How does a small helical protein grip a surface where greasy side chains lie among charges and polar groups? This site offers methionine and leucine to cover, but also acids, lysines, histidines and exposed backbone, spread over strands and loops. Any polar group that a binder buries there gives up its water and needs a partner in return.

The target is a CENP-V/GFA domain-containing protein from Pseudomonadota: MTLEATCCCKQISITLSDKPEMNSVCNCTNCKQRTGSAFGISTYFKTNAVLEKSGETKIYKFWHKEQDHEQNRHFCTQCGTTLYWTISTMPNLIGVAGGCFSASEIVEPTHTLNNSNKCQWISFPSNWQVQE

The starting design is an 89-residue minibinder: HKNLSKEERRKKMLELLDELMEENPKGGEAARKVNKEFKEDLEISLKFGGSLKDIAVLGAILVKRVIEVNPKLKELAEKILSEVWELSN

The predicted pose of the binder on its target:
């Protein structure tokens, strides 16, 4: 099966040939700031699942203090959407912004991360696994 | 032991994941492939200074794959992941 994620203006895209390895909601401050949302959705795939990357991106390299590793975040040069990123300590994985898949292709998360930082007015399904 | 150092927690987490991997090959060729891929990913992560949280992420991926190829291990795998998550905090 094939999944596609796109930025807000659709200038950049990433196409994947397989289901994600892990799909999580992250409540860390950095993911909230990345998305301008109450949480981020981090959908992880093996790098060998990438069929195509299209359009022009720029890289924001930073140390992710809450996850204790370095990330290279690729964002659209036109609209600024961060669409995918790589992680220094897990180079065989690529993270994709889960909200950038079409509604019919969005995979339900199985985990929450940094749950102690969750907005009090949000409730996630009780069957998800929780990391505080 | 709730007062474990970061190094002691890493060792315990790896021991728990090893326990799961020791049971998994009874699920056949697909299960052995899952173990091999996890060991390769873990080795790389540790070389690049992988954190306890990175190990927990890799553990969650292992658990998911083990349940897919060896469903009889679901209860053990979920218990191990819960312990690994807790140690990573």

Every structure and binding outcome here comes from computation, not from laboratory measurement. Each design edits the binder and is compared with the baseline, the most favorable sequence found up to that point.

At the outset, the binder's helix 2 runs along the target loop from Thr89 to Asn92. Helix 3 covers target Glu21, Met22, Met90 and Leu93, and helix 4 lays Trp85 against target Met22, His111, Leu113 and Gln131.

What happens when p.Ala56Asp and p.Leu81Val are made together? Binder Ala56, in helix 3, just grazes target Gln131, while Leu81, in helix 4, rests against target Gln129. Predicted affinity falls sharply, and the baseline stays. The model cannot place this binder reliably, so there are no new contacts to read. Aspartate may bring charge into a sheltered spot, or the shorter valine may weaken local packing, but the two effects cannot be separated.

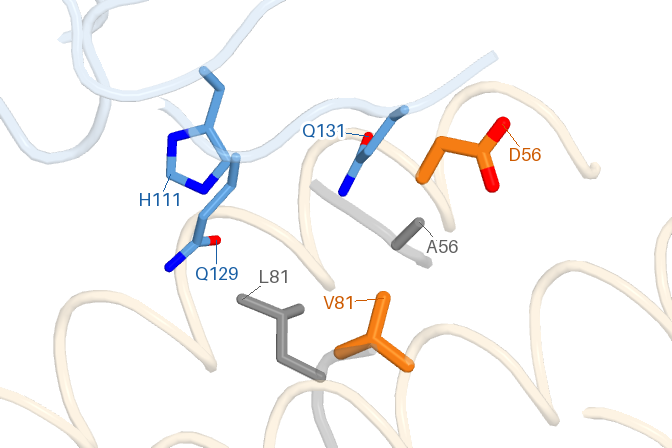
The p.Ala56Asp and p.Leu81Val edits near target His111, Gln129 and Gln131, with old side chains in gray, new ones in orange and target residues in blue. Throughout, dashed lines are the polar contacts of just the one model drawn; the text goes by what most predictions agree on, which may be fewer bonds.

What does p.Phe48Lys do in helix 2, where the binder's aromatic ring leans on target Thr89? The predicted effect is positive, and this design becomes the baseline. Lys48 lies against target Pro91 and forms no salt bridge. Its flexible carbon chain can probably follow this loop while its charged tip stays in water, which may suit a partly exposed position better than a rigid ring does.

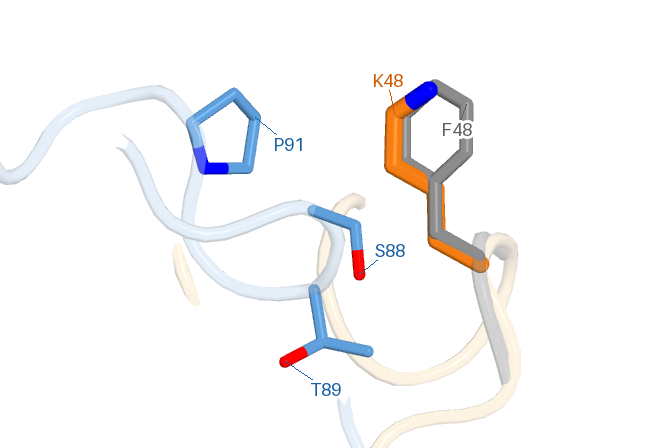
The p.Phe48Lys edit beside target Ser88, Thr89 and Pro91.

How does the loop between helices 2 and 3 respond to p.Ser51Phe? Binder Ser51 hydrogen-bonds to the backbone of target Gln67 and nestles against Asp68. The edit is computed to be strongly unfavorable and is dropped. No dependable binding arrangement emerges. Phenylalanine removes the hydroxyl and puts a large nonpolar ring beside an acidic stretch of the target, so crowding and poor chemical fit are both plausible causes.

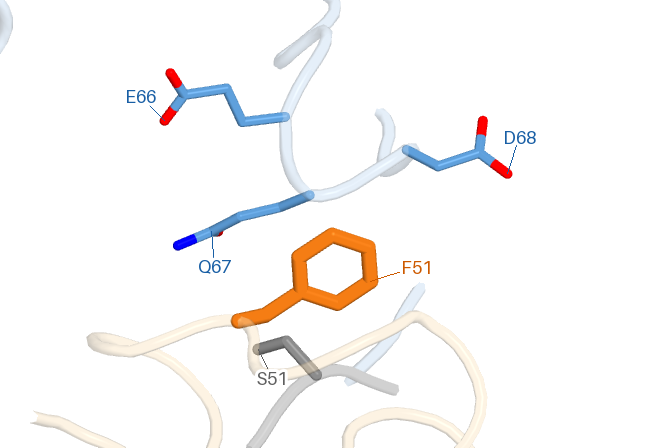
The p.Ser51Phe edit near target Glu66, Gln67 and Asp68.

And what of p.Gly49Phe, in the same loop, where the binder's glycine only brushes target Thr89? This edit is predicted to diminish binding, so the baseline keeps its glycine. Phe49 finds no lasting contact with the target. Glycine can adopt backbone angles that strain other residues, and the ring may disturb the turn while offering nothing in exchange.

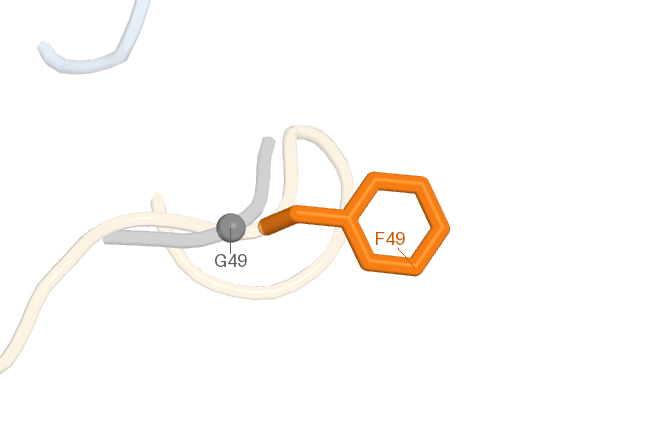
The p.Gly49Phe edit, with no target residue close enough to be drawn.

What follows from pairing p.Lys48Phe with p.Lys53Arg? Binder Lys48 touches target Pro91, and Lys53, in helix 3, lies against target Gln67 and Gln131. Predicted affinity falls, and neither edit is kept. The restored Phe48 only skims target Ser88 and Thr89. Arg53 stays against Gln67 and hydrogen-bonds to target Asn114 but leaves Gln131, and binder Ser88 also loses its hydrogen bond to Gln131. Undoing the earlier gain at position 48 could account for the decline, so this says little about arginine itself.

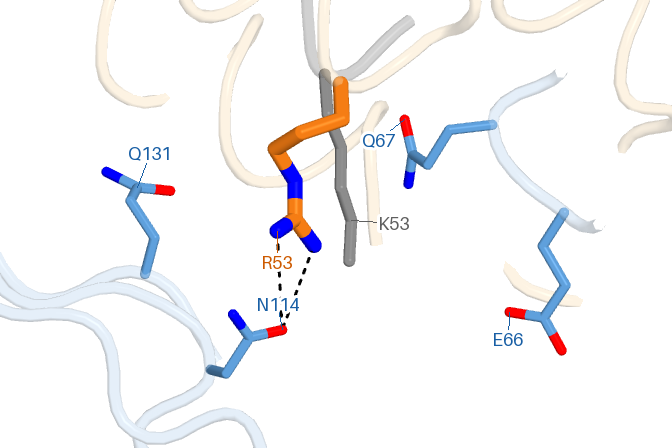
The p.Lys53Arg edit among target Glu66, Gln67, Asn114 and Gln131.

What does reversing a charge with p.Arg65Glu do? Binder Arg65, in helix 3, forms a salt bridge with target Glu21 but also sits near the positive Lys46. Predicted affinity is essentially unchanged, and arginine stays. Glu65 bridges to Lys46 and now has Glu21 as a like-charged neighbor, while binder Lys48 slips off target Pro91. With both signs present on the target, either charge seems to buy an attraction at the price of a repulsion.

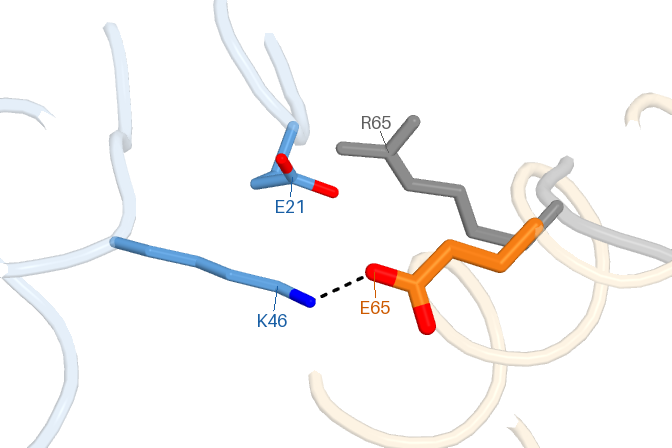
The p.Arg65Glu edit with target Glu21 and Lys46.

How does p.Leu58Met fare in helix 3, where the binder's leucine presses against target Met90? The predicted effect is neutral, and the baseline is retained. Met58 touches the same target methionine. Both side chains are nonpolar and similar in volume, so they probably cover it about equally well.

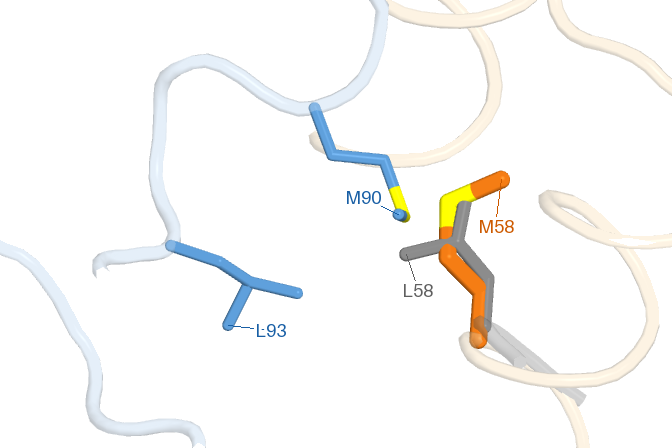
The p.Leu58Met edit near target Met90 and Leu93.

Next door, binder Val57 touches target Met22 and Met90, so what comes of p.Val57Phe? Predicted affinity rises, and Phe57 enters the baseline. The ring keeps both methionines and reaches target Tyr44 and Leu93 as well. Elsewhere, binder Ser51 gains a hydrogen bond to the backbone of target Asp68 and binder Glu78 meets target Gln129. Binder Lys53 and Ser88 let go of target Gln131, and Asn89 loses its hydrogen bond to the backbone of target Glu132. Fuller coverage of the hydrophobic patch likely outweighs those polar losses.

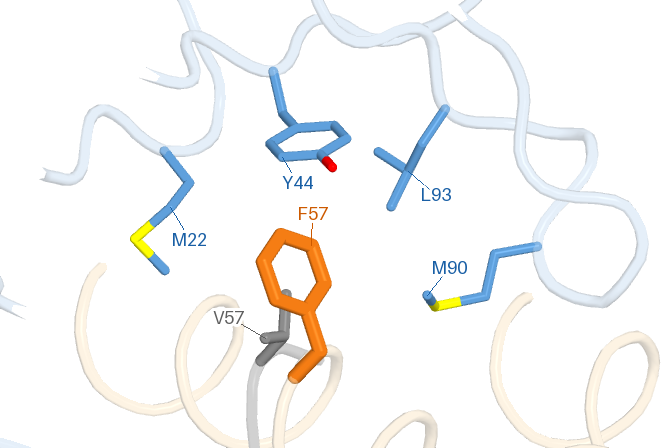
The p.Val57Phe edit among target Met22, Tyr44, Met90 and Leu93.

What is the effect of p.Asp41Ala together with p.Lys48Arg, both in helix 2? Binder Asp41 hydrogen-bonds to target Asn92, and Lys48 now spans target Thr89 and Pro91. Computed binding hardly moves, and the pair is not adopted. Ala41 has no steady partner, whereas Arg48 keeps the lysine's contacts and adds a hydrogen bond to the backbone of target Ser88. The loss and gain may cancel, or both may be minor, as exposed hydrogen bonds often are.

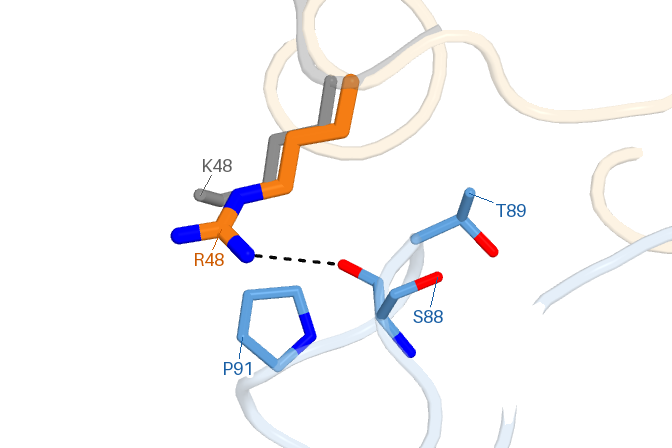
The p.Lys48Arg edit beside target Ser88, Thr89 and Pro91.

How does helix 3 respond to p.Ile61Pro, at a binder residue that touches target Glu21, Met22 and Leu93? The predicted effect is strongly negative, and isoleucine remains. Pro61 reaches only Glu21. Farther away, binder Ser51 detaches from target Asp68, and binder Glu78 no longer lies against target Gln129. Proline lacks the backbone hydrogen that a helix needs, so it probably distorts the helix as well as uncovering nonpolar surface.

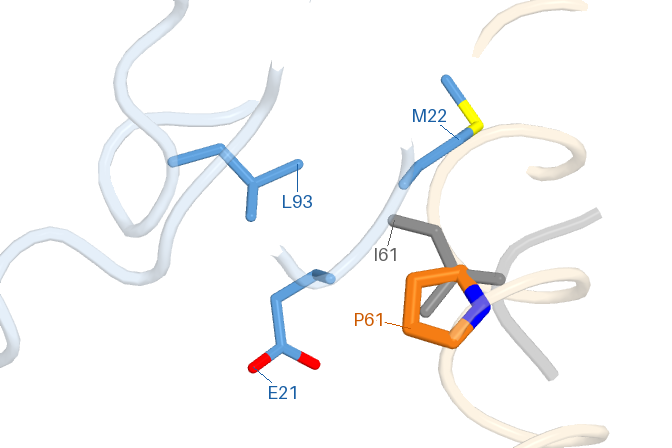
The p.Ile61Pro edit near target Glu21, Met22 and Leu93.

What does p.Ser51His bring to the loop, where the binder's serine currently touches target Asp68 and hydrogen-bonds to its backbone? Predicted affinity drops, leaving the baseline as it is. His51 hydrogen-bonds to the backbones of both Gln67 and Asp68 and leans on Gln67. Meanwhile, binder Arg65 trades target Lys46 for Lys19 as its like-charged neighbor. These contacts do not explain the decline, though the bulkier ring may sit less comfortably than serine.

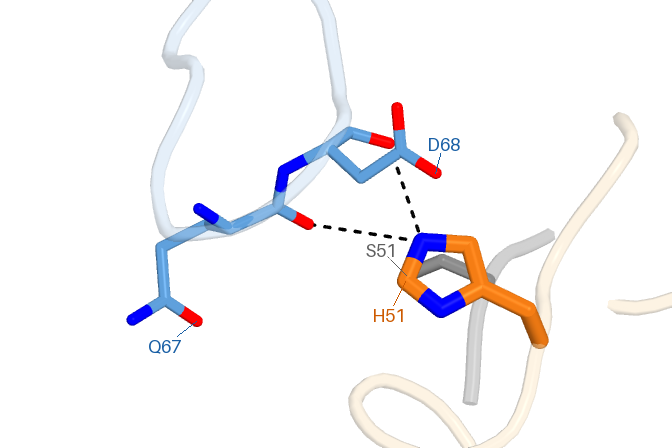
The p.Ser51His edit with target Gln67 and Asp68.

And p.Ser51Arg, which puts a positive charge in place of that same serine against target Asp68? It is computed to be unfavorable and is set aside. Arg51 does form a salt bridge with Asp68. However, binder Lys48 leaves target Thr89, Lys53 leaves target Gln67, Asp54 loses its hydrogen bond to target His69, and Arg65 approaches target Lys19. Nonpolar, polar and charged replacements for Ser51 all lower predicted affinity, and all are larger, which suggests that space is the constraint.

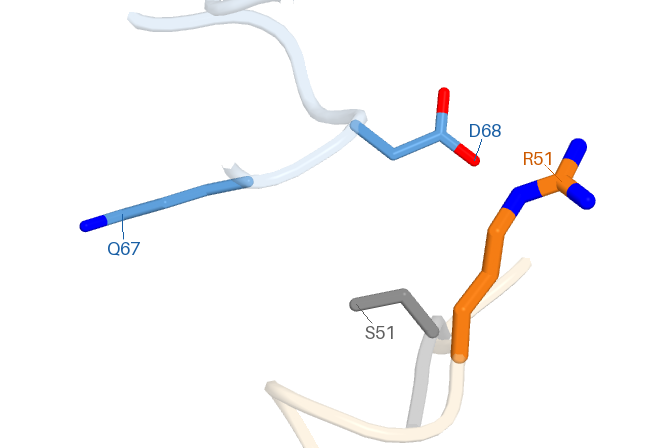
The p.Ser51Arg edit with target Gln67 and Asp68.

What happens when p.Phe57Ala and p.Lys64Tyr arrive together in helix 3? Binder Phe57 covers target Met22, Tyr44, Met90 and Leu93, and Lys64 lies against target Glu21. The combination is predicted to boost binding and becomes the baseline. Ala57 retains only Met90, while Tyr64 settles against target Thr110 and His111 and hydrogen-bonds to Gln129. Tyrosine's ring and hydroxyl plausibly suit that partly polar surface, and a smaller residue 57 might let the helix seat differently. Neither edit is tested alone, so the credit belongs to the pair.

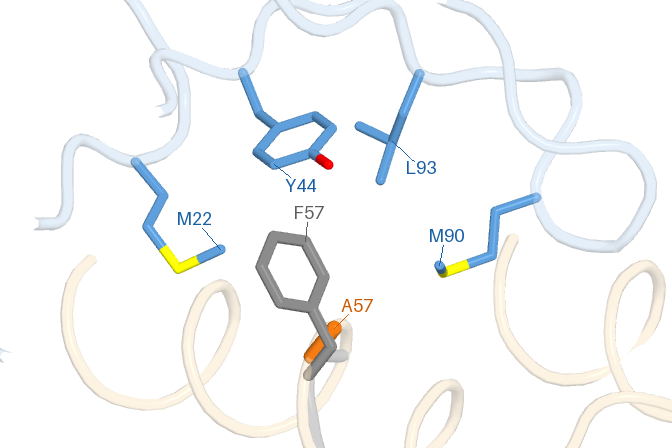
The p.Phe57Ala edit among target Met22, Tyr44, Met90 and Leu93.

What does p.Ala60Lys do between those positions, where the binder's alanine makes glancing contact with target Met22? Predicted affinity declines, and alanine stays. Lys60 lies against Met22 and His111 and hydrogen-bonds to His111 and Gln131 of the target. Binder Tyr64 switches its hydrogen bond from Gln129 to His111, Lys48 leaves target Thr89, and Asp54 fits less closely against target His69. Burying a charge without an acidic partner, and displacing neighbors to do so, may cost more than the new bonds repay.

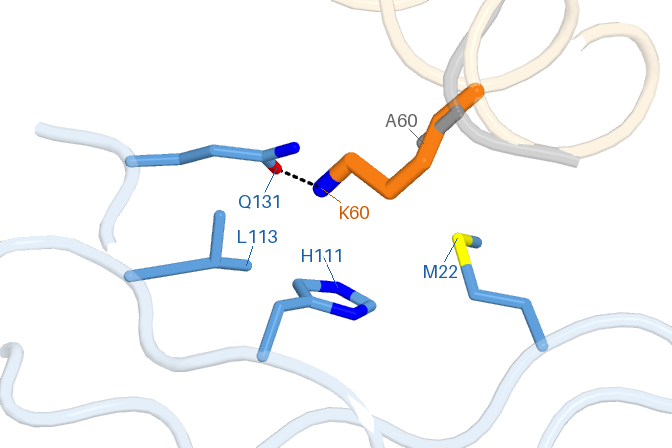
The p.Ala60Lys edit near target Met22, His111, Leu113 and Gln131.

How much does p.Glu78Asn matter in helix 4? Binder Glu78 touches target Gln129 and hydrogen-bonds to it through the binder's backbone. The predicted effect is negligible, and the edit is not carried forward. Asn78 keeps those interactions and adds a side-chain hydrogen bond to Gln129, but binder Tyr64 and Ser82 lose theirs. The glutamine appears simply to exchange partners.

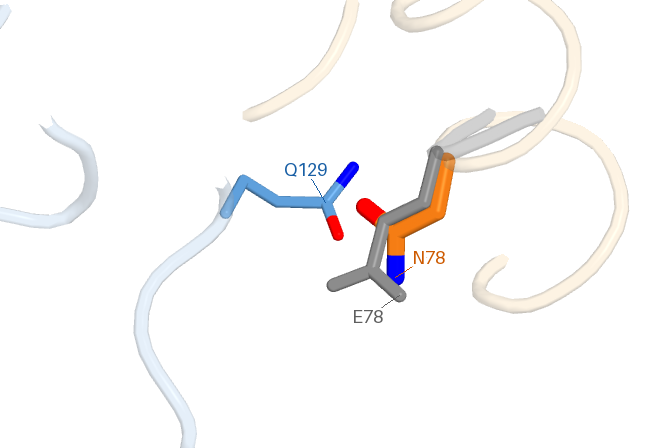
The p.Glu78Asn edit beside target Gln129.

What results from combining p.Ser51Ala with p.Asp54Asn? In this baseline, binder Ser51 hydrogen-bonds to the backbone of target Gln67 and touches Asp68. Asp54, early in helix 3, hydrogen-bonds to target His69 and Thr89 and sits against His69 and Met90. Predicted affinity falls steeply, and both edits are discarded. The model finds no trustworthy placement for the binder. Size is hardly the issue here, so the lost hydroxyl, the lost negative charge or both probably matter.

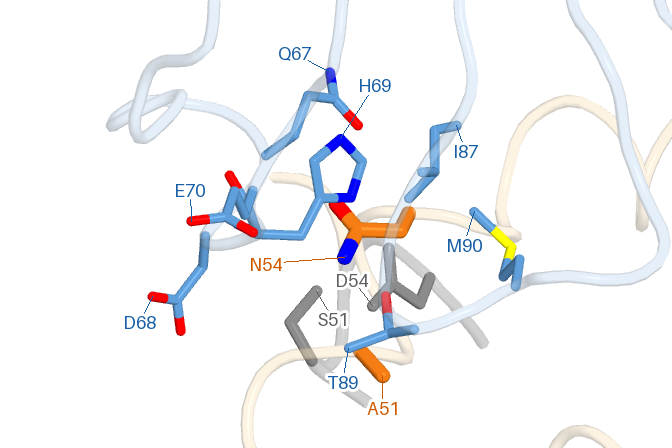
The p.Ser51Ala and p.Asp54Asn variant laid onto the earlier design's pose, near target Gln67, Asp68, His69, Thr89 and Met90.

How do p.Lys48Gln and p.Asp54Glu fare together? Binder Lys48 spans target Thr89 and Pro91, while Asp54 links target His69 and Thr89 and touches Met90. The pair is computed to be highly unfavorable, and the baseline stands. Gln48 keeps only Thr89. Glu54 preserves the hydrogen bonds but lies against His69 and Thr89, away from Met90. Binder Ala57 also leaves Met90, Ser45 loses its hydrogen bond to the Thr89 backbone, and Ser82 loses its bond to target Gln129, although binder Asn89 gains one to target Gln131. The longer acid may push the binder off the target loop, but the glutamine could share the blame.

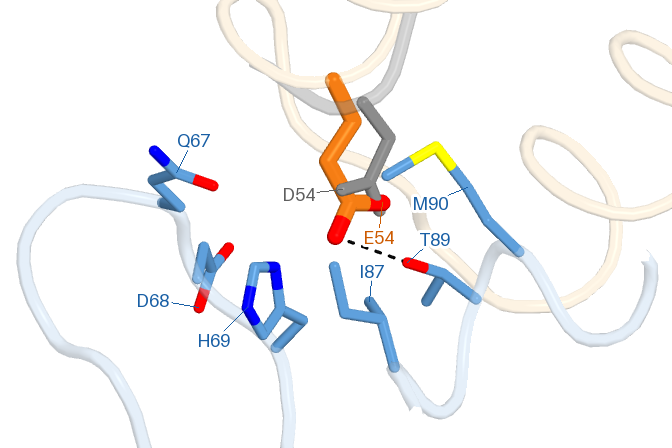
The p.Asp54Glu edit among target Gln67, Asp68, His69, Ile87, Thr89 and Met90.

The best design overall carries p.Phe48Lys, p.Val57Ala and p.Lys64Tyr. Its predicted binding is far better than that of the start, and its interface is modelled with confidence.

Its sequence is: HKNLSKEERRKKMLELLDELMEENPKGGEAARKVNKEFKEDLEISLKKGGSLKDIAALGAILVYRVIEVNPKLKELAEKILSEVWELSN

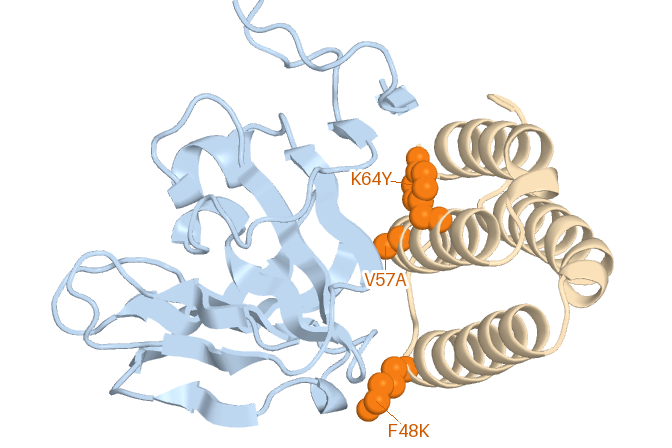
The whole final complex, with the target in pale blue, the binder in pale orange and side chains that differ from the start as orange spheres.

So what does this target want from a binder? The predictions favor a small hydroxyl at binder position 51, beside target Gln67 and Asp68, and a short acid at 54, between target His69 and Thr89, although Asp54 is only ever edited alongside another residue. At 48 they prefer lysine to phenylalanine along target Thr89 and Pro91, with arginine a possible alternative.

Over target Met22, Met90 and Leu93, the predictions favor nonpolar side chains on an intact helix 3: isoleucine at 61, and leucine or methionine at 58. Position 57 depends on context, since phenylalanine improves on valine, yet alanine paired with Tyr64 does better still in the model. Tyr64 and Trp85 cover the target surface around His111 and Gln129, though the tryptophan's contribution is untested. The tested swaps at 65 and 78 make little predicted difference.

The predictions argue against bulk at 49 and 51, lysine at 60, proline at 61, and aspartate at 56 combined with valine at 81. They also counsel against adding a hydrogen bond or salt bridge at the expense of contacts that neighboring residues already make.